Mutating a minibinder against an actinomycete recombinase

The surface this minibinder covers is mostly helical, with a few loop residues, and mixes nonpolar side chains with charged ones. It belongs to our target, a resolvase/invertase-type recombinase catalytic domain-containing protein from Actinomycetes.

Target sequence: MELLRLSVAARRVGLHPDTLRVWADAGKVPVVWVGRERRFPSQALEALVEGNGGQARERREALYVRVSGRTGQESSLAAQEAELRASTAGEVVAVFRDRASGLRESRPGLDRLLRRAQNGEFTHVRVTHEDRLARFGAAWITALLARDQVRVEVLHPKAGAPGGSEELLADFRSLVASFSGRLYGIRSRQARRRLLQAAAAPSAQGAADSEA

Starting binder: QSSLDEYLEYGEQILIKIVKGEKITEEEKAELERLSQKAKRDHAEEMRELGDDELFKEFMETFAKLFKKAFELNQ

Here is the predicted structure of the unmutated complex.
């Protein structure tokens, strides 16, 4: 494992040295201190380029594309997918698509994406713009994915345009669905655990019915 | 029905009213805030035990931001 100085490390990953310095100061990139100089392990830089947060794992990408409206949006979805595929850094293993409207209740593509991320099916989620993922709640979605060891990559990190009240209602419903899915998974694991514990223990109060 | 379910259900009704163009009263805003605080209190220990307290905090903060924007649009 090679230890690189800031300027060499930044060049290796295609970042301005000031950008890499800020990330290192924030704890987003592993560093090794040699005296008072920070050095960047080459393996950590490779993981940073892959968006894996310093973990050595095969990069597998999920693409997420979204447009508003139910019809006539296929070329826009296809354009987003083509742009994401042109810039991939690993195998694309899934593509999730949504046609969200302000009056629609959920984003089934995002819901499936979050569920399959929990199953470890990919290491990265890529979107063209952050507002494809969510206008409100992108940090929440990113945090959900991070707990499943999935990194979000945004091609164009500029802020998206704000939506109207109908889009806020749709965003609200999407946020509720994403949290309910997470909480349901937690409760289901607890219920399974409690069931397995009950099945393994002697029947304290139910013995008269079945075990006699 | 949990305190969180009460908060989310009330919040959805607020947003539906805003979509319809109805004005949101200060009493309704205060009730939404009360339900938010109750949900935070009632679920804090459960989320801590599950290791999800940071996610729950982020979730509740995200809703606060969403409603702030919604009320700006309702003016």
């Amino acid at each position: 494992m090679e230890l690189l100085r800031l300027s060499v490390a930044a060049r290796r990953v295609g970042l301005h040295p000031d950008t890499l310095r800020v990330w290192a100061d924030a704890g987003k990139v592993p560093v090794v201190w040699v005296g008072r100089e920070r050095r960047f392990p080459s393996q950590a830089l490779e993981a940073l380029v892959e968006g894996n947060g310093g973990q050595a794992r095969e990069r597998r990408e999920a693409l997420y594309v979204r447009v508003s409206g139910r019809t006539g949006q296929e070329s826009s979805l296809a354009a987003q997918e083509a742009e994401l595929r042109a810039s991939t850094a690993g195998e694309v293993v899934a593509v999730f698509r949504d046609r969200a409207s302000g009056l629609r209740e959920s984003r089934p593509g995002l819901d499936r994406l979050l569920r399959r991320a929990q199953n470890g099916e990919f290491t990265h989620v890529r979107v063209t713009h952050e507002d494809r993922l969510a206008r409100f709640g992108a940090a929440w979605i990113t945090a959900l994915l991070a707990r499943d060891q999935v990194r979000v990559e945004v091609l164009h990190p500029k802020a998206g345009a704000p939506g109207g009240s109908e889009e806020l209602l749709a965003d609200f419903r999407s946020l509720v669905a994403s949290f309910s899915g997470r909480l349901y998974g937690i409760r289901s694991r607890q219920a399974r655990r409690r069931l397995l514990q009950a099945a393994a223990a002697p029947s304290a109060q139910g013995a008269a019915d079945s075990e006699a | 029905q949990s305190s969180l379910d009460e908060y989310l259900e009330y919040g959805e009704q607020i947003l539906i009213k805003i979509v319809k163009g109805e004005k949101i009263t200060e009493e309704e805003k205060a009730e939404l805030e009360r339900l938010s605080q109750k949900a935070k209190r009632d679920h804090a220990e459960e989320m801590r035990e599950l290791g999800d307290d940071e996610l729950f905090k982020e979730f509740m903060e995200t809703f606060a931001k969403l409603f702030k924007k919604a009320f700006e649009l309702n003016q």

All structures and binding outcomes here are computed, not measured. The binder has 75 residues in three helices, so every residue numbered above 100 is the target's. Each variant is built on and compared with the current lead, the best design up to that point.

1. The binder's Ile18, in helix 1, only grazes the target's Ser165, while Leu66, in helix 3, rests against Asp171 and Phe172. If we make Ile18Arg and Leu66Lys, do we lose affinity? Yes, predicted affinity falls sharply, and no reliable bound arrangement emerges. Burying a charge beside Phe172 is a plausible cause, though Arg18 may contribute.

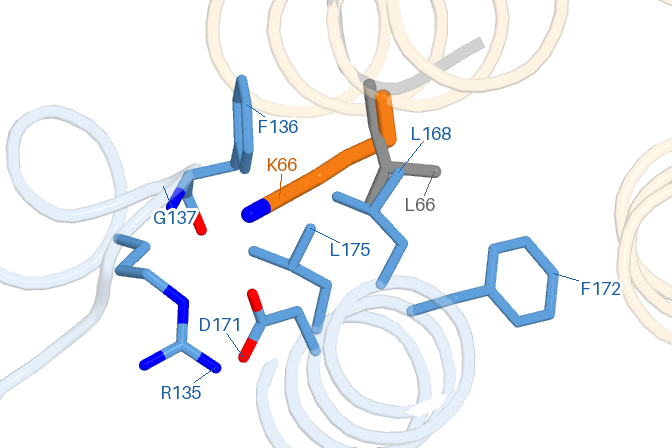
Leu66Lys overlaid on the lead's pose, with the old side chain gray, the new one orange, and target residues including Asp171 and Phe172 blue. Only one of the repeated predictions is pictured each time, with dashes for its possible hydrogen bonds; the description keeps to bonds found in a majority of the models.

2. In helix 3, Thr62 touches the target's Leu175, and Leu73 covers Gly164, Ser165 and Leu168. Are Thr62Asn and Leu73Ala likely to harm binding? Yes, they are likely harmful. The binder cannot be placed with confidence, but a more polar residue at 62 and a shorter one at 73 could each give up nonpolar contact.

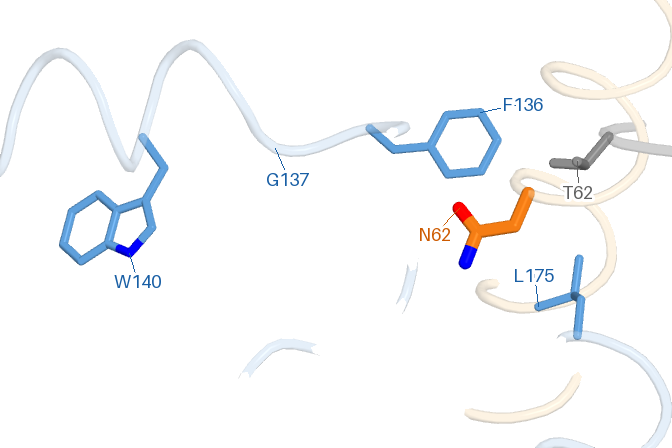
Thr62Asn beside the target's Phe136, Trp140 and Leu175.

3. The binder's Leu8 lies against the target's Phe172 and Val176, while Ala70 just reaches Leu168. Do Leu8Phe and Ala70Val make it bind better? No, it is predicted to bind worse. Phe8 keeps Val176 but trades Phe172 for Phe179, and Val70 still hardly meets Leu168. The binder's Lys69 also loses Leu168, and Leu73 loses Gly164, suggesting that the extra bulk nudges helix 3 away.

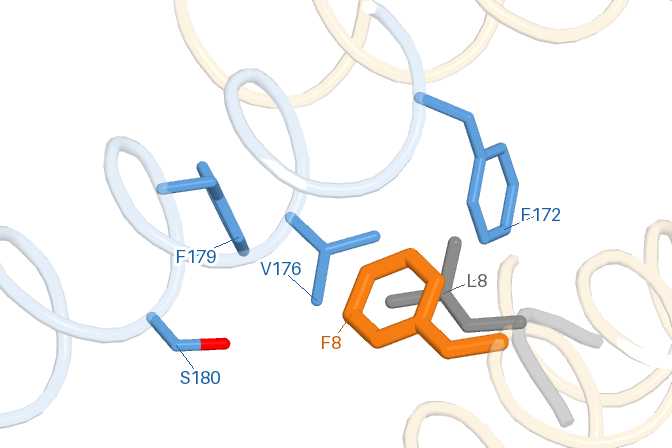
Leu8Phe among the target's Phe172, Val176 and Phe179.

4. Gly51, in the loop before helix 3, makes a backbone hydrogen bond to the target's Arg147, and Leu73 sits on Gly164, Ser165 and Leu168. If we make Gly51Ser and Leu73Ala, do we lose affinity? Yes, computed affinity drops steeply, with no dependable pose. Both variants carrying Leu73Ala fare poorly, and this one may also strain a turn that relies on glycine's flexibility.

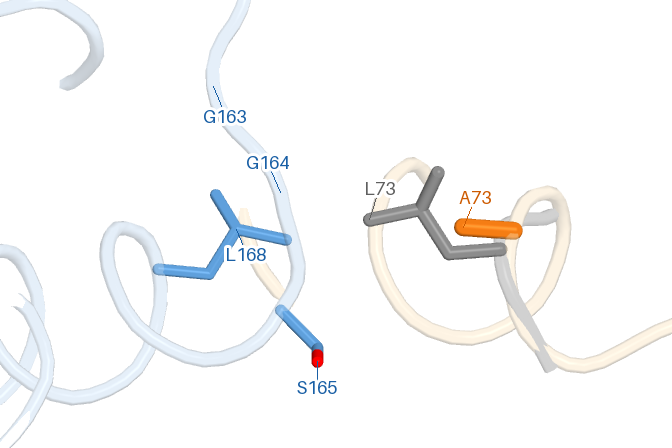
Leu73Ala overlaid on the lead's pose, near the target's Gly164, Ser165 and Leu168.

5. In helix 3, Phe67 meets the target's Phe172, and Ala70 brushes Leu168. Are Phe67Val and Ala70Met likely to harm binding? Yes, the predicted harm is large, and the complex is too uncertain to read. Valine gives up an aromatic contact, and methionine may crowd position 70, where a larger residue also accompanies a loss in variant 3.

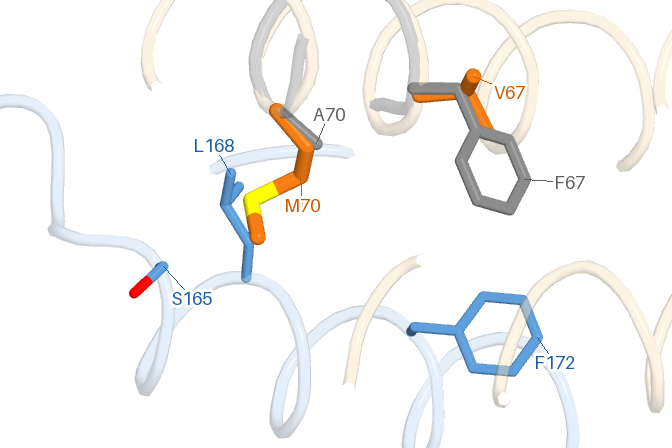
Ala70Met and Phe67Val overlaid on the lead's pose, with the target's Ser165, Leu168 and Phe172.

6. Along helix 1, Leu4 contacts the target's Phe179, and Leu15 contacts Leu169 and Phe172. Do Leu4Arg and Leu15His improve binding? No, modelled binding is far worse, with no convincing placement. Both mutations put polar groups opposite hydrophobic target residues, which probably makes burial costly.

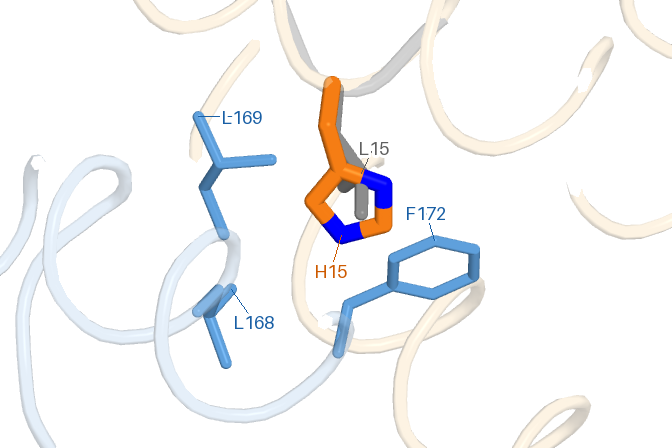
Leu15His overlaid on the lead's pose, facing the target's Leu168, Leu169 and Phe172.

7. Leu15 leans on the target's Leu169 and Phe172, and one turn along, Val19 touches Ser165, Glu166 and Leu169. If we make Leu15Val and Val19Trp, do we lose affinity? Yes, expected affinity falls. Without a trustworthy pose we can only infer why: valine may be too short at 15, or tryptophan too large at 19.

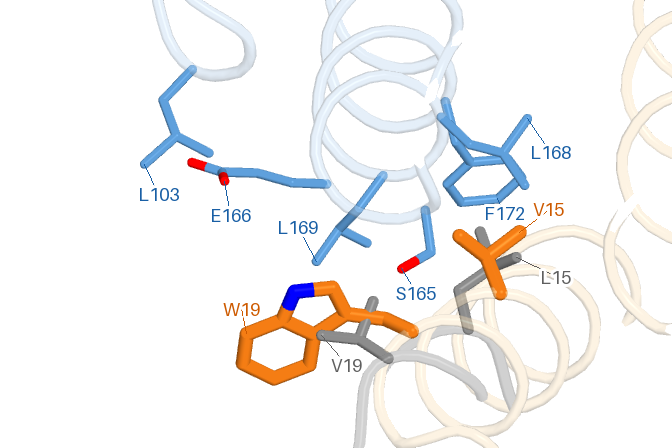
Val19Trp and Leu15Val near the target's Ser165, Glu166, Leu169 and Phe172.

8. At the start of helix 3, Asp52 forms salt bridges with the target's Arg147 and Arg182 and touches Ile186. Further along, Phe63 presses on Phe172, Leu175 and Val176. Are Asp52Met and Phe63Lys likely to harm binding? No, they are likely beneficial, and this variant becomes the current lead. Met52 settles against Phe179, Leu183 and Ile186, while Lys63 lies along Phe172 and Leu175 and hydrogen bonds to the Phe172 backbone. The binder's Leu55 shifts from Trp140 and Arg147 to Phe179 and Arg182, Phe59 gains Val176, and Leu4 slips from Phe179. Hydrophobic burial at 52 may outweigh the lost salt bridges, but neither mutation is tested alone.

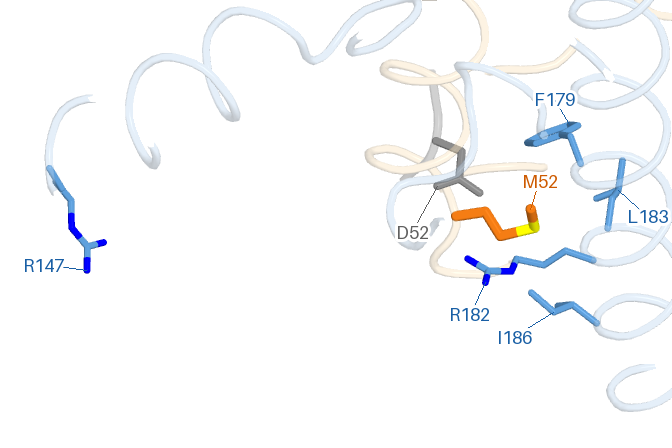
Asp52Met with the target's Arg147, Phe179, Arg182, Leu183 and Ile186.

9. The binder's Glu12 touches the target's Phe172 and forms a salt bridge with Arg173, while Phe59 nestles against Leu175, Val176 and Phe179. Do Glu12Tyr and Phe59Glu strengthen binding? No, predicted binding is much weaker, and no clear pose remains. The pair removes a charge partner and pushes an acid into a hydrophobic patch, and either could explain the loss.

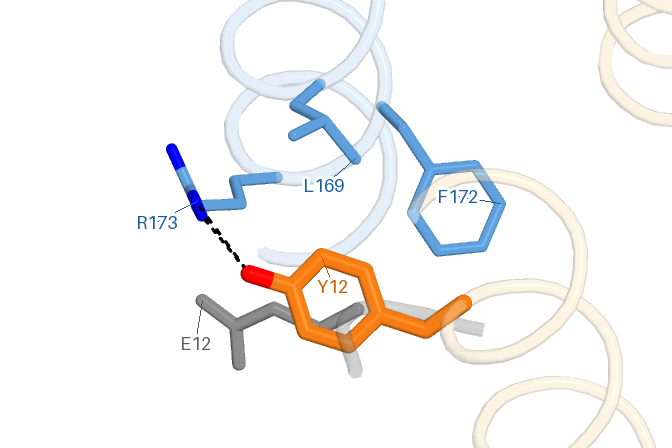
Glu12Tyr beside the target's Leu169, Phe172 and Arg173.

10. Glu12 pairs with the target's Arg173 and rests on Phe172, and Met52 covers Phe179, Leu183 and Ile186. If we make Glu12Asp and Met52Gln, do we lose affinity? Yes, computed affinity falls a long way, leaving the binder's position uncertain. Aspartate keeps the charge but may lack the reach, while glutamine is about methionine's size but probably too polar for this patch.

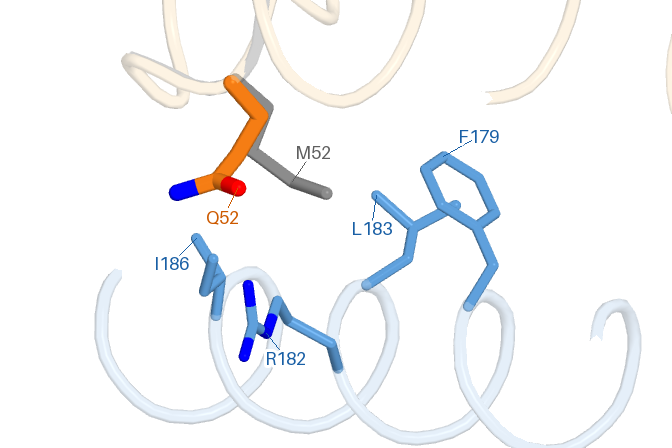
Met52Gln overlaid on the lead's pose, near the target's Phe179, Leu183 and Ile186.

11. In helix 1, Glu12 engages the target's Phe172 and Arg173, and Val19 meets Ser165, Glu166 and Leu169. Are Glu12Asp and Val19Ala likely to harm binding? Yes, they are likely very harmful, and no reliable complex emerges. A second large loss with Glu12Asp suggests that glutamate's length matters, although the accompanying mutation could be responsible each time.

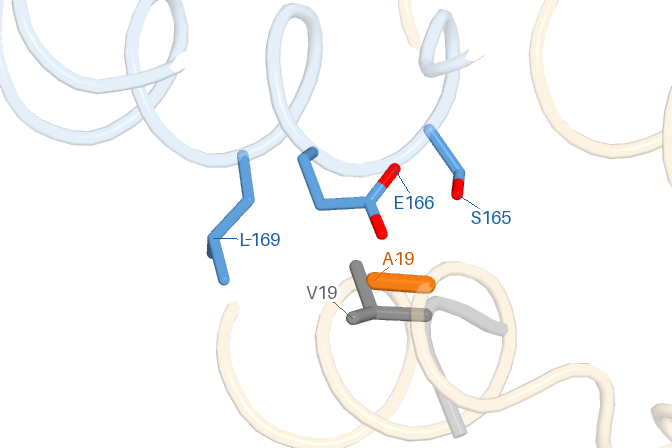
Val19Ala overlaid on the lead's pose, with the target's Ser165, Glu166 and Leu169.

12. In the current lead, Leu4 only skims the target's Phe179, while Phe56 sits against it. Do Leu4Tyr and Phe56Tyr make the binder bind better? No, predicted binding stays about the same, so neither is kept. Both tyrosines contact Phe179, and Tyr4 hydrogen bonds to Ser180, but the binder's Lys63 loses its bond to the Phe172 backbone. The gains and the loss may cancel.

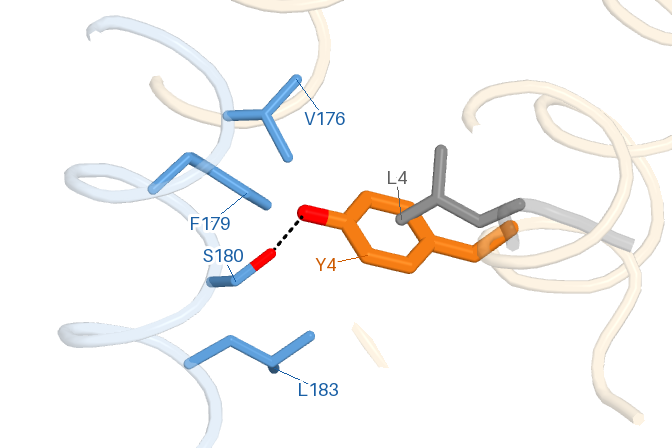
Leu4Tyr near the target's Val176, Phe179, Ser180 and Leu183.

13. The binder's Leu15 touches the target's Leu169 and Phe172, and Phe56 touches Phe179. If we make Leu15Phe and Phe56Val, do we lose affinity? No, we gain predicted affinity, and both mutations enter the current lead. Phe15 adds Leu168 to the old contacts, and Val56 still reaches Phe179. Elsewhere, the binder's Leu4 regains Phe179, Glu12 lies against Arg173 and Leu66 meets Leu103, while Leu8 loses Phe172 and Val19 loses Glu166 and Leu169. Fuller coverage by the ring at 15 is a plausible reason, though it is not isolated.

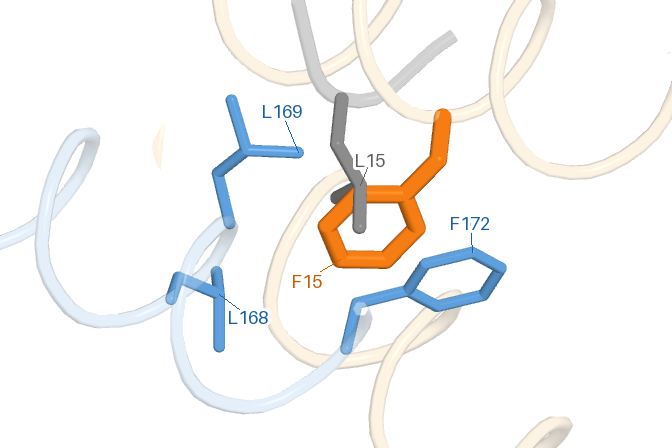
Leu15Phe facing the target's Leu168, Leu169 and Phe172.

14. Phe15 now spans the target's Leu168, Leu169 and Phe172, and Lys63 rests on Phe172. Are Phe15Val and Lys63Leu likely to harm binding? Yes, the expected harm is severe, with no dependable pose. As in variant 7, valine at 15 may leave a gap, and it is also a poor helix former. The part played by Leu63 is unresolved.

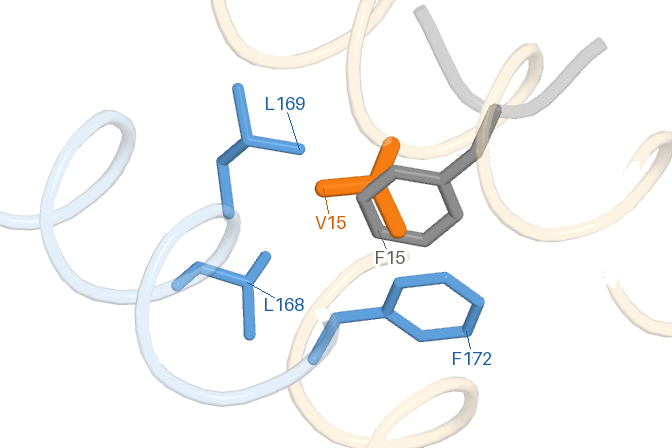
Phe15Val with the target's Leu168, Leu169 and Phe172.

15. In helix 3, Val56 contacts the target's Phe179, while Glu58 has no consistent partner in the current lead. Do Val56Phe and Glu58Leu improve binding? Yes, predicted binding rises greatly, making this the current lead. The restored Phe56 lies on Phe179, and Leu58 meets Trp140. The binder's Leu55 picks up Trp140 and Leu144, and Gly51 recovers its hydrogen bond to Arg147. Some packing is lost: Glu12 with Arg173, Lys65 with Phe136, and Leu66 with Leu103. A hydrophobic cluster around Trp140 probably helps, as may the returning ring at 56.

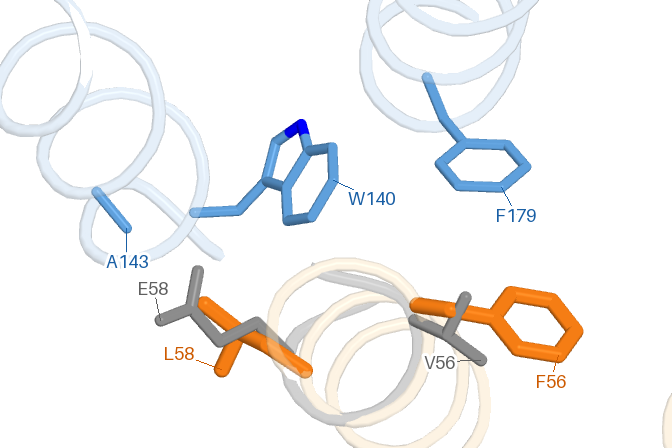
Val56Phe and Glu58Leu by the target's Trp140, Ala143 and Phe179, with the old binder overlaid on the new pose.

16. Met47, in helix 2, rests on the target's Leu183, and Thr62 on Leu175. If we make Met47Ile and Thr62Met, do we lose affinity? Yes, modelled affinity falls sharply. Ile47 scarcely reaches Leu183, while Met62 keeps Leu175 and adds Phe136. The binder's Leu66 trades Leu168 for Asp171, Leu4 loses Phe179, and Asn74 loses its hydrogen bond to Ser165, which Leu73 now contacts. The binder may sit less snugly, but these mixed changes do not fully explain so large a drop.

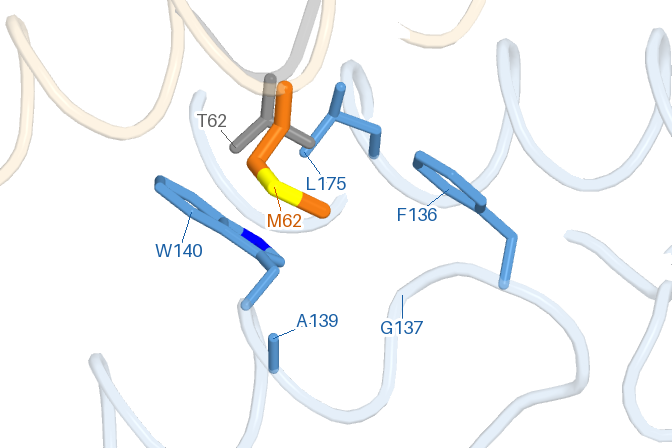
Thr62Met among the target's Phe136, Trp140 and Leu175.

17. Glu46, in helix 2, forms a salt bridge with the target's Arg187, and Leu73 now only brushes Gly163, Gly164, Ser165 and Leu168. Are Glu46Arg and Leu73Phe likely to harm binding? Yes, they are likely harmful. Arg46 finds no lasting partner, and Phe73 rests on Gly164. The binder's Leu50 loses Ile186, Phe59 loses Val176, and Asn74 loses its bond to Ser165. Repulsion from Arg187, extra bulk at 73, or both may loosen the fit.

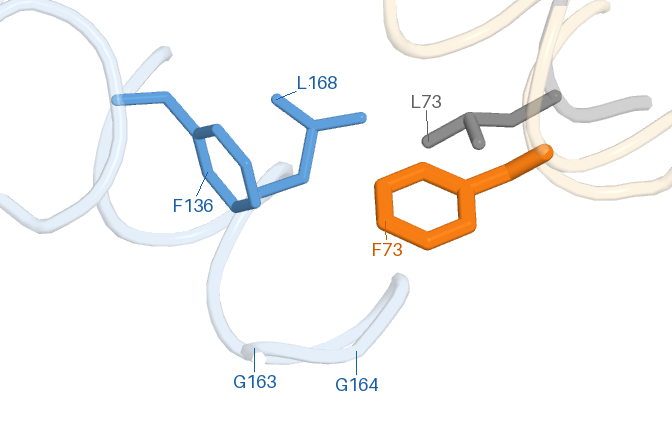
Leu73Phe by the target's Phe136, Gly163, Gly164 and Leu168, with the old binder overlaid on the new pose.

The best design overall is variant 15, which differs from the start by Leu15Phe, Asp52Met, Glu58Leu and Phe63Lys. It is predicted to bind far better than the starting binder, and its interface is modelled with confidence.

Final binder: QSSLDEYLEYGEQIFIKIVKGEKITEEEKAELERLSQKAKRDHAEEMRELGMDELFKLFMETKAKLFKKAFELNQ

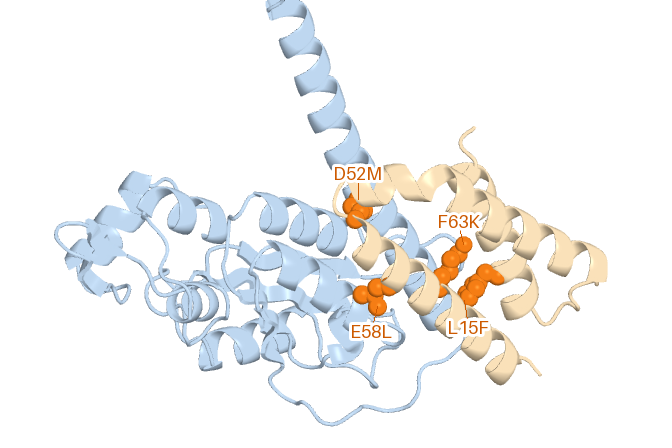
The final complex, with the target pale blue, the binder pale orange, and side chains that differ from the start as orange spheres.

So what does this target want? The predictions favor hydrophobic coverage along its helix from Leu168 to Ile186. The binder's Phe15, Leu66 and Phe67 surround the target's Phe172, joined by Lys63, whose long aliphatic stem can pack despite its charged tip. Leu4, Leu8, Phe56, Phe59 and Thr62 cover the target's Leu175, Val176 and Phe179, and the flexible Met47 and Met52 extend the coverage to Leu183. Alongside, the binder's Leu55 and Leu58 give Trp140 nonpolar partners.

Around that core, the favored design keeps glutamates at binder positions 12 and 46, opposite the target's Arg173 and Arg187, and a glycine at 51 whose backbone bonds to Arg147. The predictions disfavor variants with charges at 59 or 66, small or polar residues at 15, glutamine at 52, a shorter acid at 12, a reversed charge at 46, extra bulk at 70 or alanine at 73. Because every variant pairs two mutations, each single-position preference remains an inference.